# Fitting a minibinder to the strands of a prealbumin-like fold

The binder covers a largely β-stranded surface on a bacterial prealbumin-like fold domain-containing protein. This surface offers an exposed strand edge, a neighbouring patch of aromatic side chains and a rim of charged residues.

Target sequence: GTFELIKVVEGNKEKRIPNVTFEIRRASDDALVETVTTGSDGRVSLKLDAGDYYAVETEAAKGFKLDATRHYFTMKNGKNTTLTVENKP

Starting binder, 88 residues: NGGSSSAVVGDDEDVSEEDAALYQEFLRRIVELRRRIAAGEGPVTLADFAVLLRLIAGIESPTVRDEAQDIFEDLVEETAAAAARAAQ

Here is the predicted structure of the unmutated complex.
């Protein structure tokens, strides 16, 4: 299915954060699947097979401190998943 | 500025920060248990299941709770399948 990541300011989904780089890794073995960077609208998407994953920020946007928290998500066949990641300004 | 971050899965419906945190902890534990099963590093215990069920019970959003329940049921099936293979 399609995975979409949306980066926003905590508490305000309308304030999108562009140019944040994430690694998407398979949770079973930490294998890197893809490195993605949010666009001007704070979004990025890609197709992923079913399985458990996490997204981890590897390059913060200007004015934000890097937070390498692992954000877990699960992909199921025939389902799309959206992950909204919030950071305090 | 250092920041805490949180993440929610599913539609753009309002999911509380508390529900998001519970779902993230739930998935973190699911991943760890699946790794343990795959590595053959001991069985998933009743205590492991109890923690997962408490996390699910704490989630207020029906959509998030149902998703977590589905994932929990998958884990139960996986543990049963692993036990069956070990008995072969």
């Amino acid at each position: 299915g399609t995975f979409e990541l949306i980066k926003v300011v905590e508490g305000n989904k309308e304030k999108r954060i562009p140019n944040v780089t994430f690694e998407i890794r398979r949770a079973s073995d930490d294998a890197l699947v893809e490195t993605v960077t949010t666009g001007s609208d704070g979004r990025v998407s890609l197709k992923l097979d079913a399985g458990d994953y996490y997204a981890v920020e590897t390059e913060a946007a200007k004015g934000f401190k890097l937070d390498a928290t692992r954000h877990y998500f699960t992909m199921k066949n025939g389902k799309n998943t959206t992950l909204t990641v919030e950071n305090k300004p | 500025n250092g920041g805490s971050s949180s993440a929610v899965v599913g539609d753009d419906e309002d999911v509380s920060e508390e529900d998001a945190a519970l779902y993230q902890e739930f998935l973190r534990r699911i991943v760890e248990l699946r790794r343990r099963i795959a590595a053959g590093e001991g069985p998933v215990t009743l205590a492991d299941f109890a923690v997962l069920l408490r996390l699910i019970a704490g989630i207020e959003s029906p959509t998030v709770r149902d998703e977590a329940q589905d994932i929990f049921e998958d884990l139960v099936e996986e543990t049963a399948a692993a036990a069956a293979r070990a008995a072969q």

The binder's short strand pairs with the target's edge around Thr84 and Glu86. Helix 1 crosses target His71 and Tyr72 to reach Asp52, while helix 3 approaches target Lys76. All structures and changes in binding here are computed, not measured. Each mutant is built on the running best, and its swaps are carried forward only where stated.

## The strand's flanks and helix 1

The swap p.Val9Thr, compared with the starting design, is predicted to preserve affinity. Binder Val9, just past the strand, only grazes target Tyr72 and Thr81 to Leu83. The more polar threonine meets target Lys79 in a shifted pose that loses hydrogen bonds to Asp67 and Glu86. The contacts don't explain why this is tolerated.

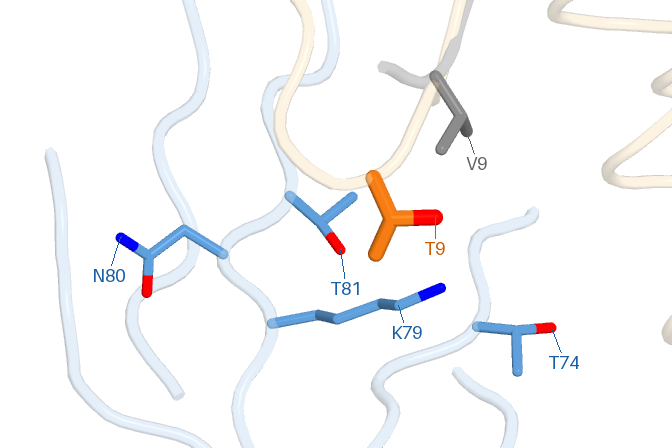
p.Val9Thr, old binder laid onto the new pose, with the old side chain gray, the new orange, and target Thr74, Lys79, Asn80 and Thr81 blue. Only one of the repeated predictions is pictured each time, with dashes for its possible hydrogen bonds; the text counts only contacts that most of the models share.

Relative to the running best, p.Gly2Asp probably binds the same, as modelled. Binder Gly2 brushes target Lys65 and the aspartate finds no lasting partner, so this terminal loop position seems to contribute little.

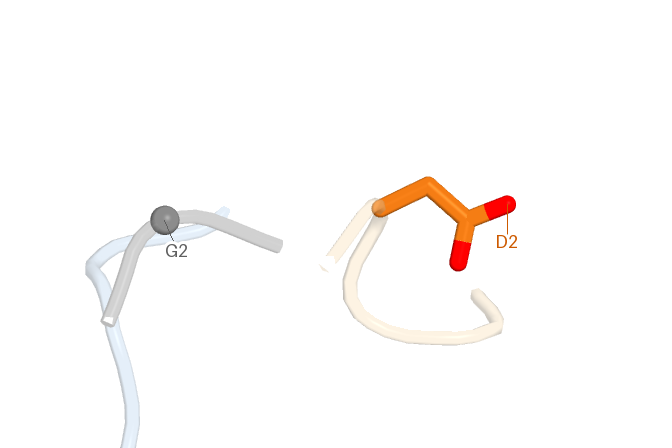
p.Gly2Asp, old binder laid onto the new pose, with no target residue nearby.

With p.Val9Ile/p.Asp12Leu/p.Arg34Ala, the binder is expected to bind far less avidly. Binder Val9 and Asp12 make only glancing contacts, whereas Arg34 in helix 1 forms a salt bridge with target Asp52. Losing that charge pair is a plausible cause, but the mutant cannot be placed reliably and the swaps are not separated.

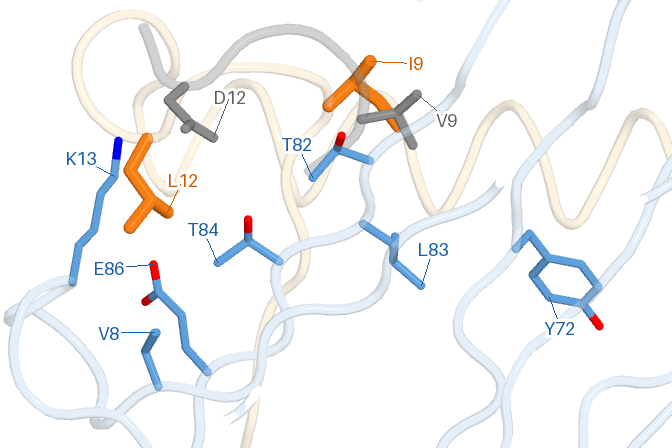
p.Val9Ile/p.Asp12Leu laid onto the earlier pose, near target Lys13, Tyr72 and Leu83.

The swap p.Tyr23Gln, compared with the running best, is predicted to enhance affinity and is carried forward. Neither residue at this helix 1 position holds the target, so the effect is presumably indirect. Binder Val9 now rests against target Phe73, which binder Leu27 releases, and binder Asp11 gains a hydrogen bond to target Thr82.

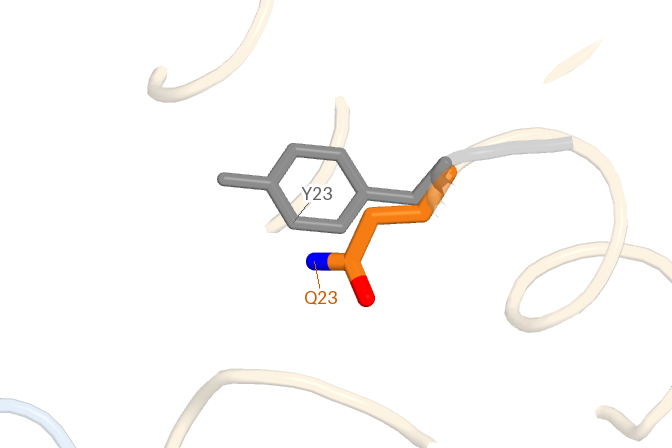
p.Tyr23Gln, with no target residue close enough to draw.

## The paired strand and its surroundings

Relative to the running best, p.Ser5Pro/p.Gly10Thr/p.Thr63Ser is predicted to bind worse. Binder Ser5 hydrogen-bonds to target Asp67 and His71; proline, lacking both hydroxyl and backbone NH, keeps neither partner. Binder Thr10 loses glycine's backbone bond to target Thr82, while position 63 stays out of contact. The strand may be loosening at either end.

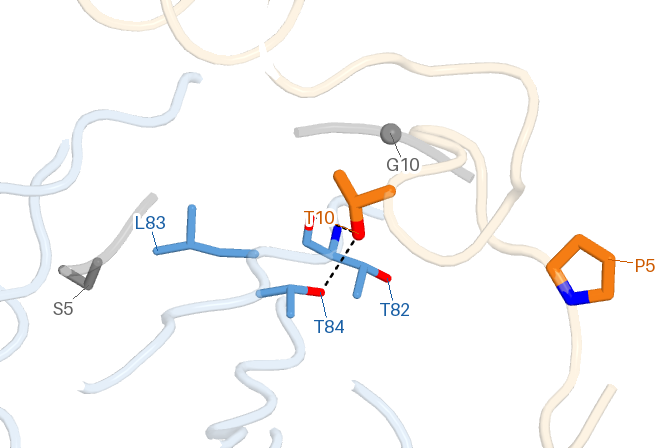
p.Ser5Pro/p.Gly10Thr, old binder laid onto the new pose, with target Thr82, Leu83 and Thr84.

With p.Val9Phe/p.Asp11Tyr/p.Leu27Met, the binder is modelled as binding far less avidly. The original residues engage target Phe73, Thr82 and Tyr72, respectively. Two new aromatic rings could crowd the loop, but no dependable complex emerges to show which swap matters.

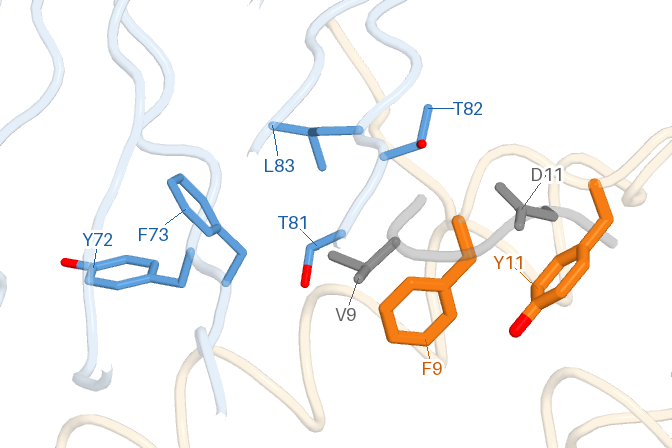
p.Val9Phe/p.Asp11Tyr beside target Tyr72, Phe73 and Thr82.

The swap p.Ala57Asp is predicted to preserve the running best's affinity. This helix 2 position has no stable target contact before or after, which probably lets it accept a charge. Binder Ser4 loses its backbone bond to target Lys88 without evident cost.

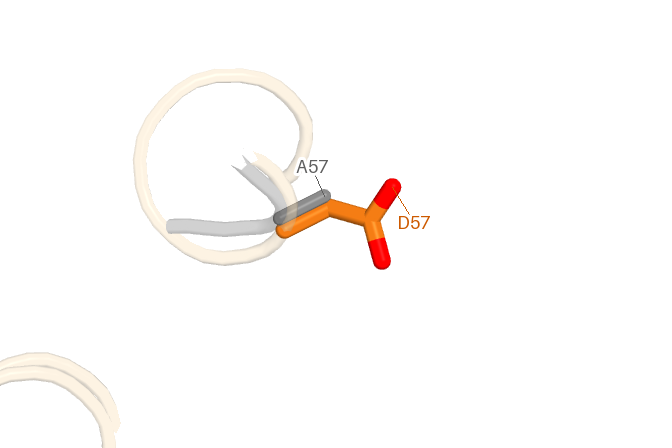
p.Ala57Asp, with no target residue in range.

Relative to the running best, p.Ala7Gln probably binds worse, by the prediction. The methyl of binder Ala7 nestles among target His71, Leu83 and Val85. Glutamine loses that packing, and binder Ser4 and Ser5 lose hydrogen bonds too. A long polar side chain apparently cannot fit here while the strands stay closely paired.

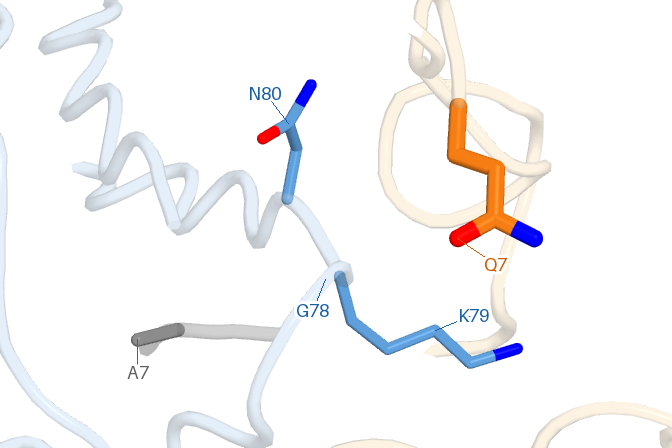
p.Ala7Gln, old binder laid onto the new pose, with target Gly78, Lys79 and Asn80.

With p.Ala7Leu/p.Gln24Met/p.Arg28Leu, the binder is expected to bind far less avidly. In the running best, binder Gln24 lies against target His71 and hydrogen-bonds to the Tyr72 backbone, while binder Arg28 leans on that tyrosine. Methionine gives up the bonding amide, and leucine may overfill Ala7's niche, though without a reliable pose both explanations remain guesses.

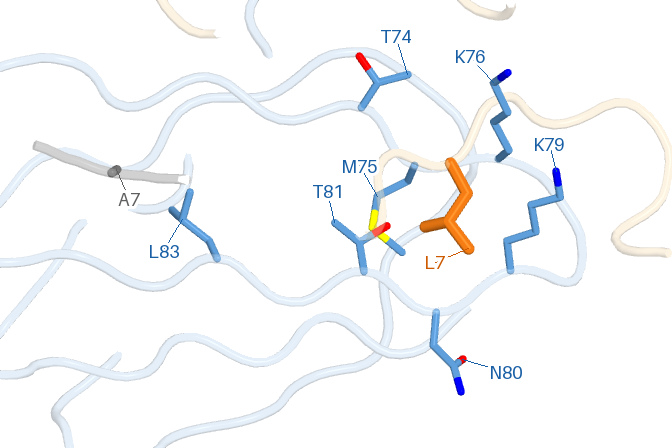
p.Ala7Leu laid onto the earlier pose, with target Thr74, Thr81 and Leu83.

The swap p.Val9Ile, compared with the running best, is predicted to reduce affinity. Isoleucine keeps valine's contact with target Phe73, but binder Asp11 loses its bond to target Thr82 and binder Ser5 its packing against target Asp67. The extra carbon may nudge the neighbouring chain out of place.

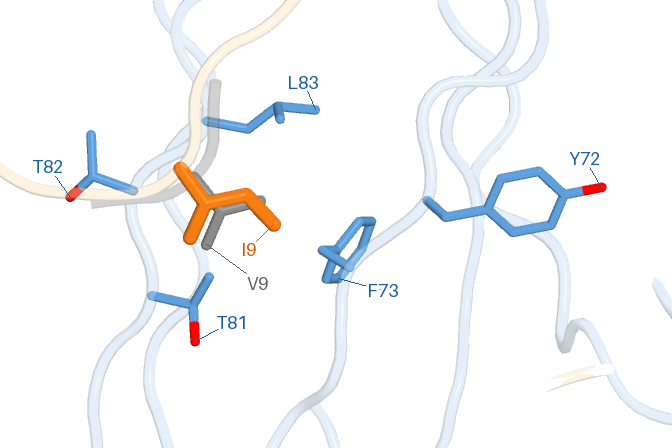
p.Val9Ile among target Phe73, Thr81 and Leu83.

## Helix 1 over target Tyr72 and Asp52

Relative to the running best, p.Gln24His is computed to bind about the same. Histidine packs against target Tyr72, replacing glutamine's His71 contact and hydrogen bond. Ring packing may offset those losses, along with hydrogen bonds shed by binder Ser4 and Arg35.

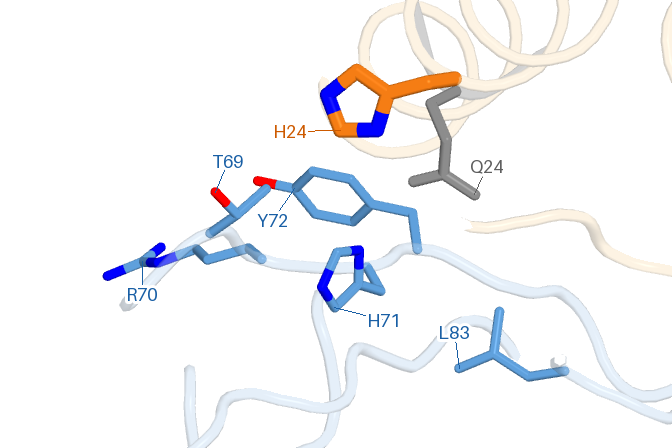
p.Gln24His beside target His71 and Tyr72.

With p.Gln24Tyr/p.Arg28Leu/p.Ile30Asn, the binder is predicted to bind far less avidly. Two binder residues touching target Tyr72 change, and binder Ile30, which skims target Asp52, turns polar. Helix 1 may sit or fold less well, but the placement is too uncertain to tell. Both mutants carrying p.Arg28Leu fare badly, though neither isolates it.

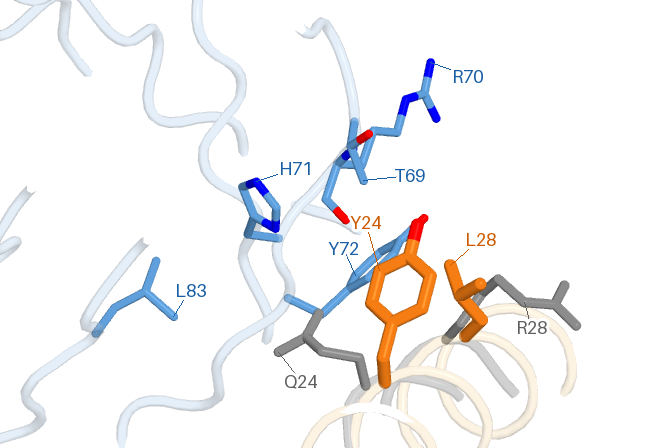
p.Gln24Tyr/p.Arg28Leu laid onto the earlier pose, near target Arg70, His71 and Tyr72.

The swap p.Arg34Val, compared with the running best, is predicted to reduce affinity sharply. Valine has neither the reach nor the charge to pair with target Asp52, and no convincing pose remains. Together with the earlier mutant containing alanine here, this suggests that the salt bridge anchors helix 1.

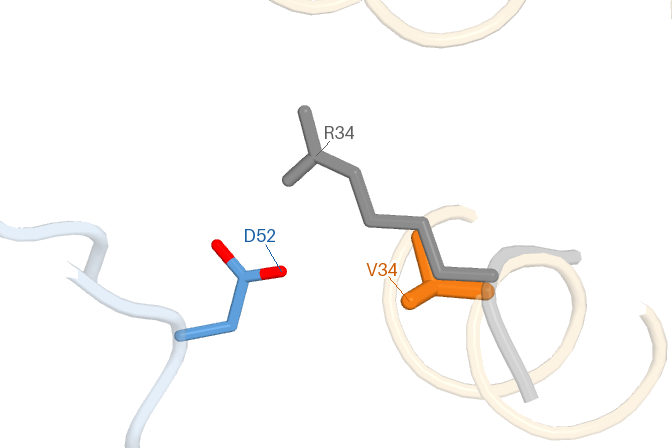
p.Arg34Val with target Asp52.

Relative to the running best, p.Val31Ala probably binds better, as modelled, and is kept. Alanine still touches target Asp52 and Tyr72 but leaves Ala27, and binder Arg35 gives up polar contacts with target Ala27, Ser28 and Asp30. A smaller, helix-favoring residue may seat the helix more comfortably, although no new contact demonstrates this.

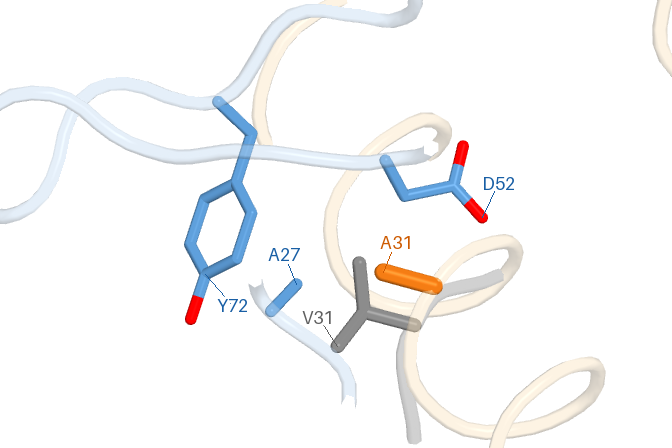
p.Val31Ala with target Ala27, Asp52 and Tyr72.

## The loop after the strand

With p.Gly10Val, the binder is expected to bind less avidly. Binder Gly10 pairs backbone to backbone with target Thr82, which valine merely brushes. As with threonine earlier, a side chain may restrict the turn that glycine allows.

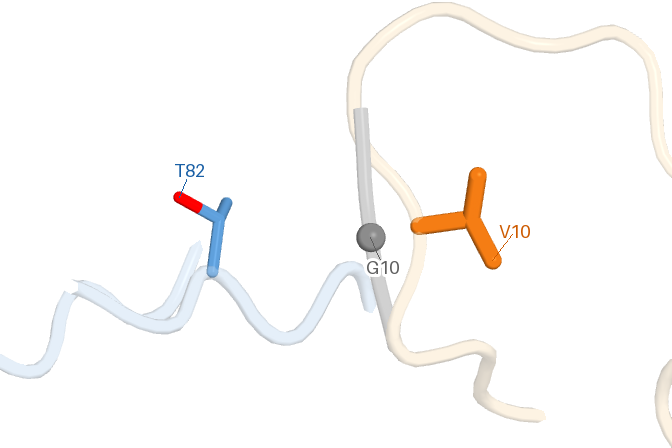
p.Gly10Val beside target Thr82.

The swap p.Val9Asp, compared with the running best, is predicted to reduce affinity. Aspartate leaves target Phe73 for Lys79 and the Asn80 backbone; the pose shifts, and binder Ser4 and Ser5 lose hydrogen bonds. Since threonine is tolerated in the starting design, this site may accept some polarity more readily than a charge.

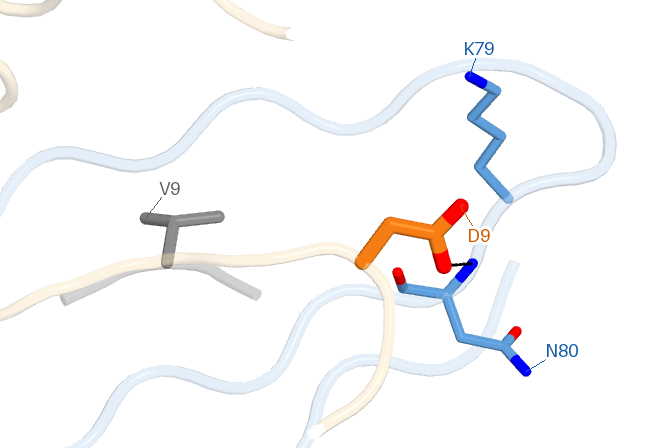
p.Val9Asp, old binder laid onto the new pose, with target Lys79 and Asn80.

Relative to the running best, p.Gly10Gln/p.Asp11Val/p.Glu13Trp is computed to bind worse. Binder Gln10 keeps the bond to target Thr82 and adds one to Asn80, while binder position 11 remains marginal. Binder Trp13 trades a backbone hydrogen bond to target Lys13 for packing against Lys13 and Thr84. These contacts don't account for the decline; loop strain might.

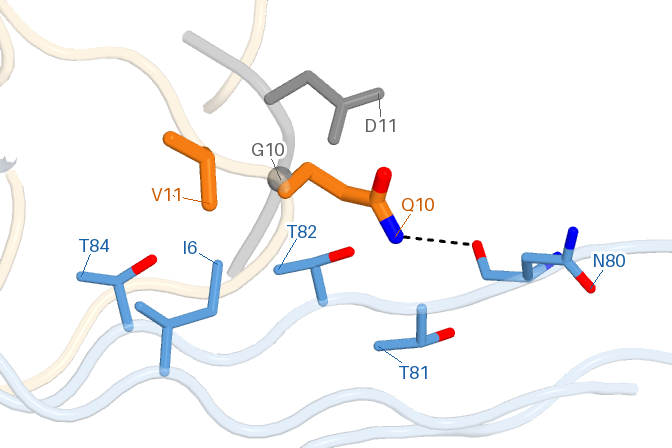
p.Gly10Gln/p.Asp11Val near target Asn80, Thr82 and Thr84.

## The rim and helices 2 and 3

With p.Asp14Asn/p.Ala21Glu/p.Glu67Tyr, the binder is predicted to bind more avidly, and all three swaps are kept. In helix 3, Glu67 by now hardly reaches target Lys76, whereas tyrosine hydrogen-bonds to the target's Thr74 backbone and lies against Thr81. Binder Asn14 and Glu21 have no steady partners, making tyrosine the likeliest contributor, though it is not tested alone. The loop also adjusts: binder Val9 moves from target Phe73 to Thr81 and Leu83, binder Asp12 bonds to target Lys13, and binder Gly10 releases target Thr82.

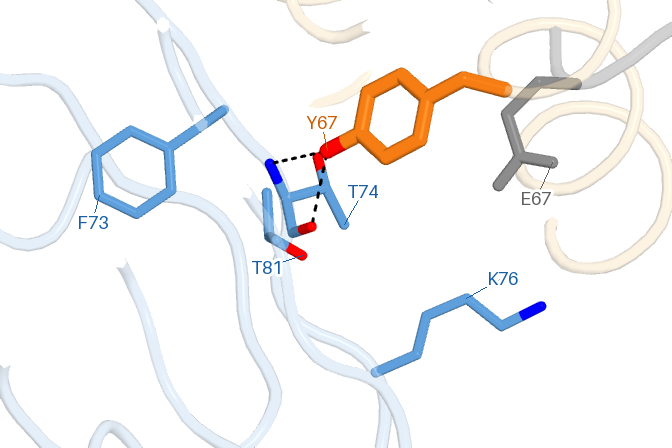
p.Glu67Tyr with target Phe73, Thr74, Lys76 and Thr81.

The swap p.Ala50Arg, compared with the running best, is predicted to preserve affinity. Neither residue engages the target from helix 2, and added packing between binder Gln24 and target Tyr72 brings no clear benefit.

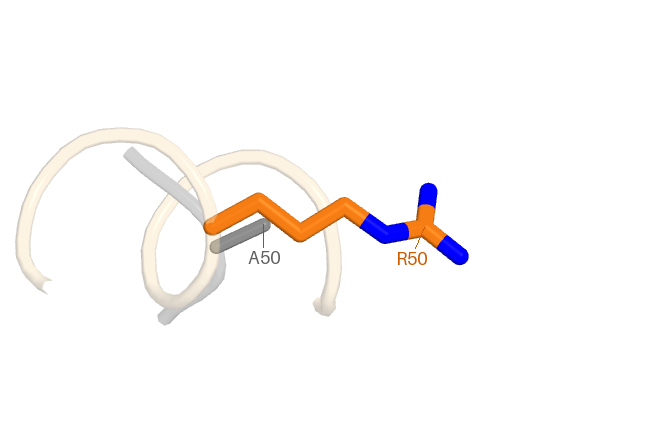
p.Ala50Arg, with no target residue near enough to show.

## The whole interface

The overall best design carries p.Asp14Asn/p.Ala21Glu/p.Tyr23Gln/p.Val31Ala/p.Glu67Tyr. It has a confidently modelled interface and is predicted to bind far better than the start.

Final sequence: NGGSSSAVVGDDENVSEEDAELQQEFLRRIAELRRRIAAGEGPVTLADFAVLLRLIAGIESPTVRDYAQDIFEDLVEETAAAAARAAQ

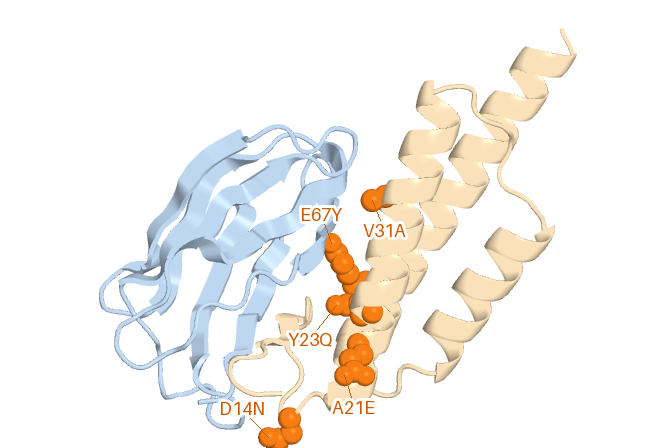
The final complex, target pale blue and binder pale orange, with side chains that differ from the start as orange spheres.

The predictions favor a binder strand paired along target Thr84 to Lys88, with Ser5 hydrogen-bonding to target Asp67 and His71 and a small Ala7 tucked beside target Leu83. In the following loop they prefer an uncharged, valine-sized residue at position 9 and glycine at 10.

On binder helix 1, they favor glutamine or histidine at 24, Leu27 and Arg28 against target Tyr72, alanine at 31 and, especially, Arg34 paired with target Asp52. Helix 3 completes the preferred interface with Tyr67 and Ile71 at target Thr74, and with its Asp70 and Asp74 facing target Lys79 and Lys76. The predictions argue against bulk at binder positions 7, 9 and 10, a negative charge at 9, and removing the arginine at 34.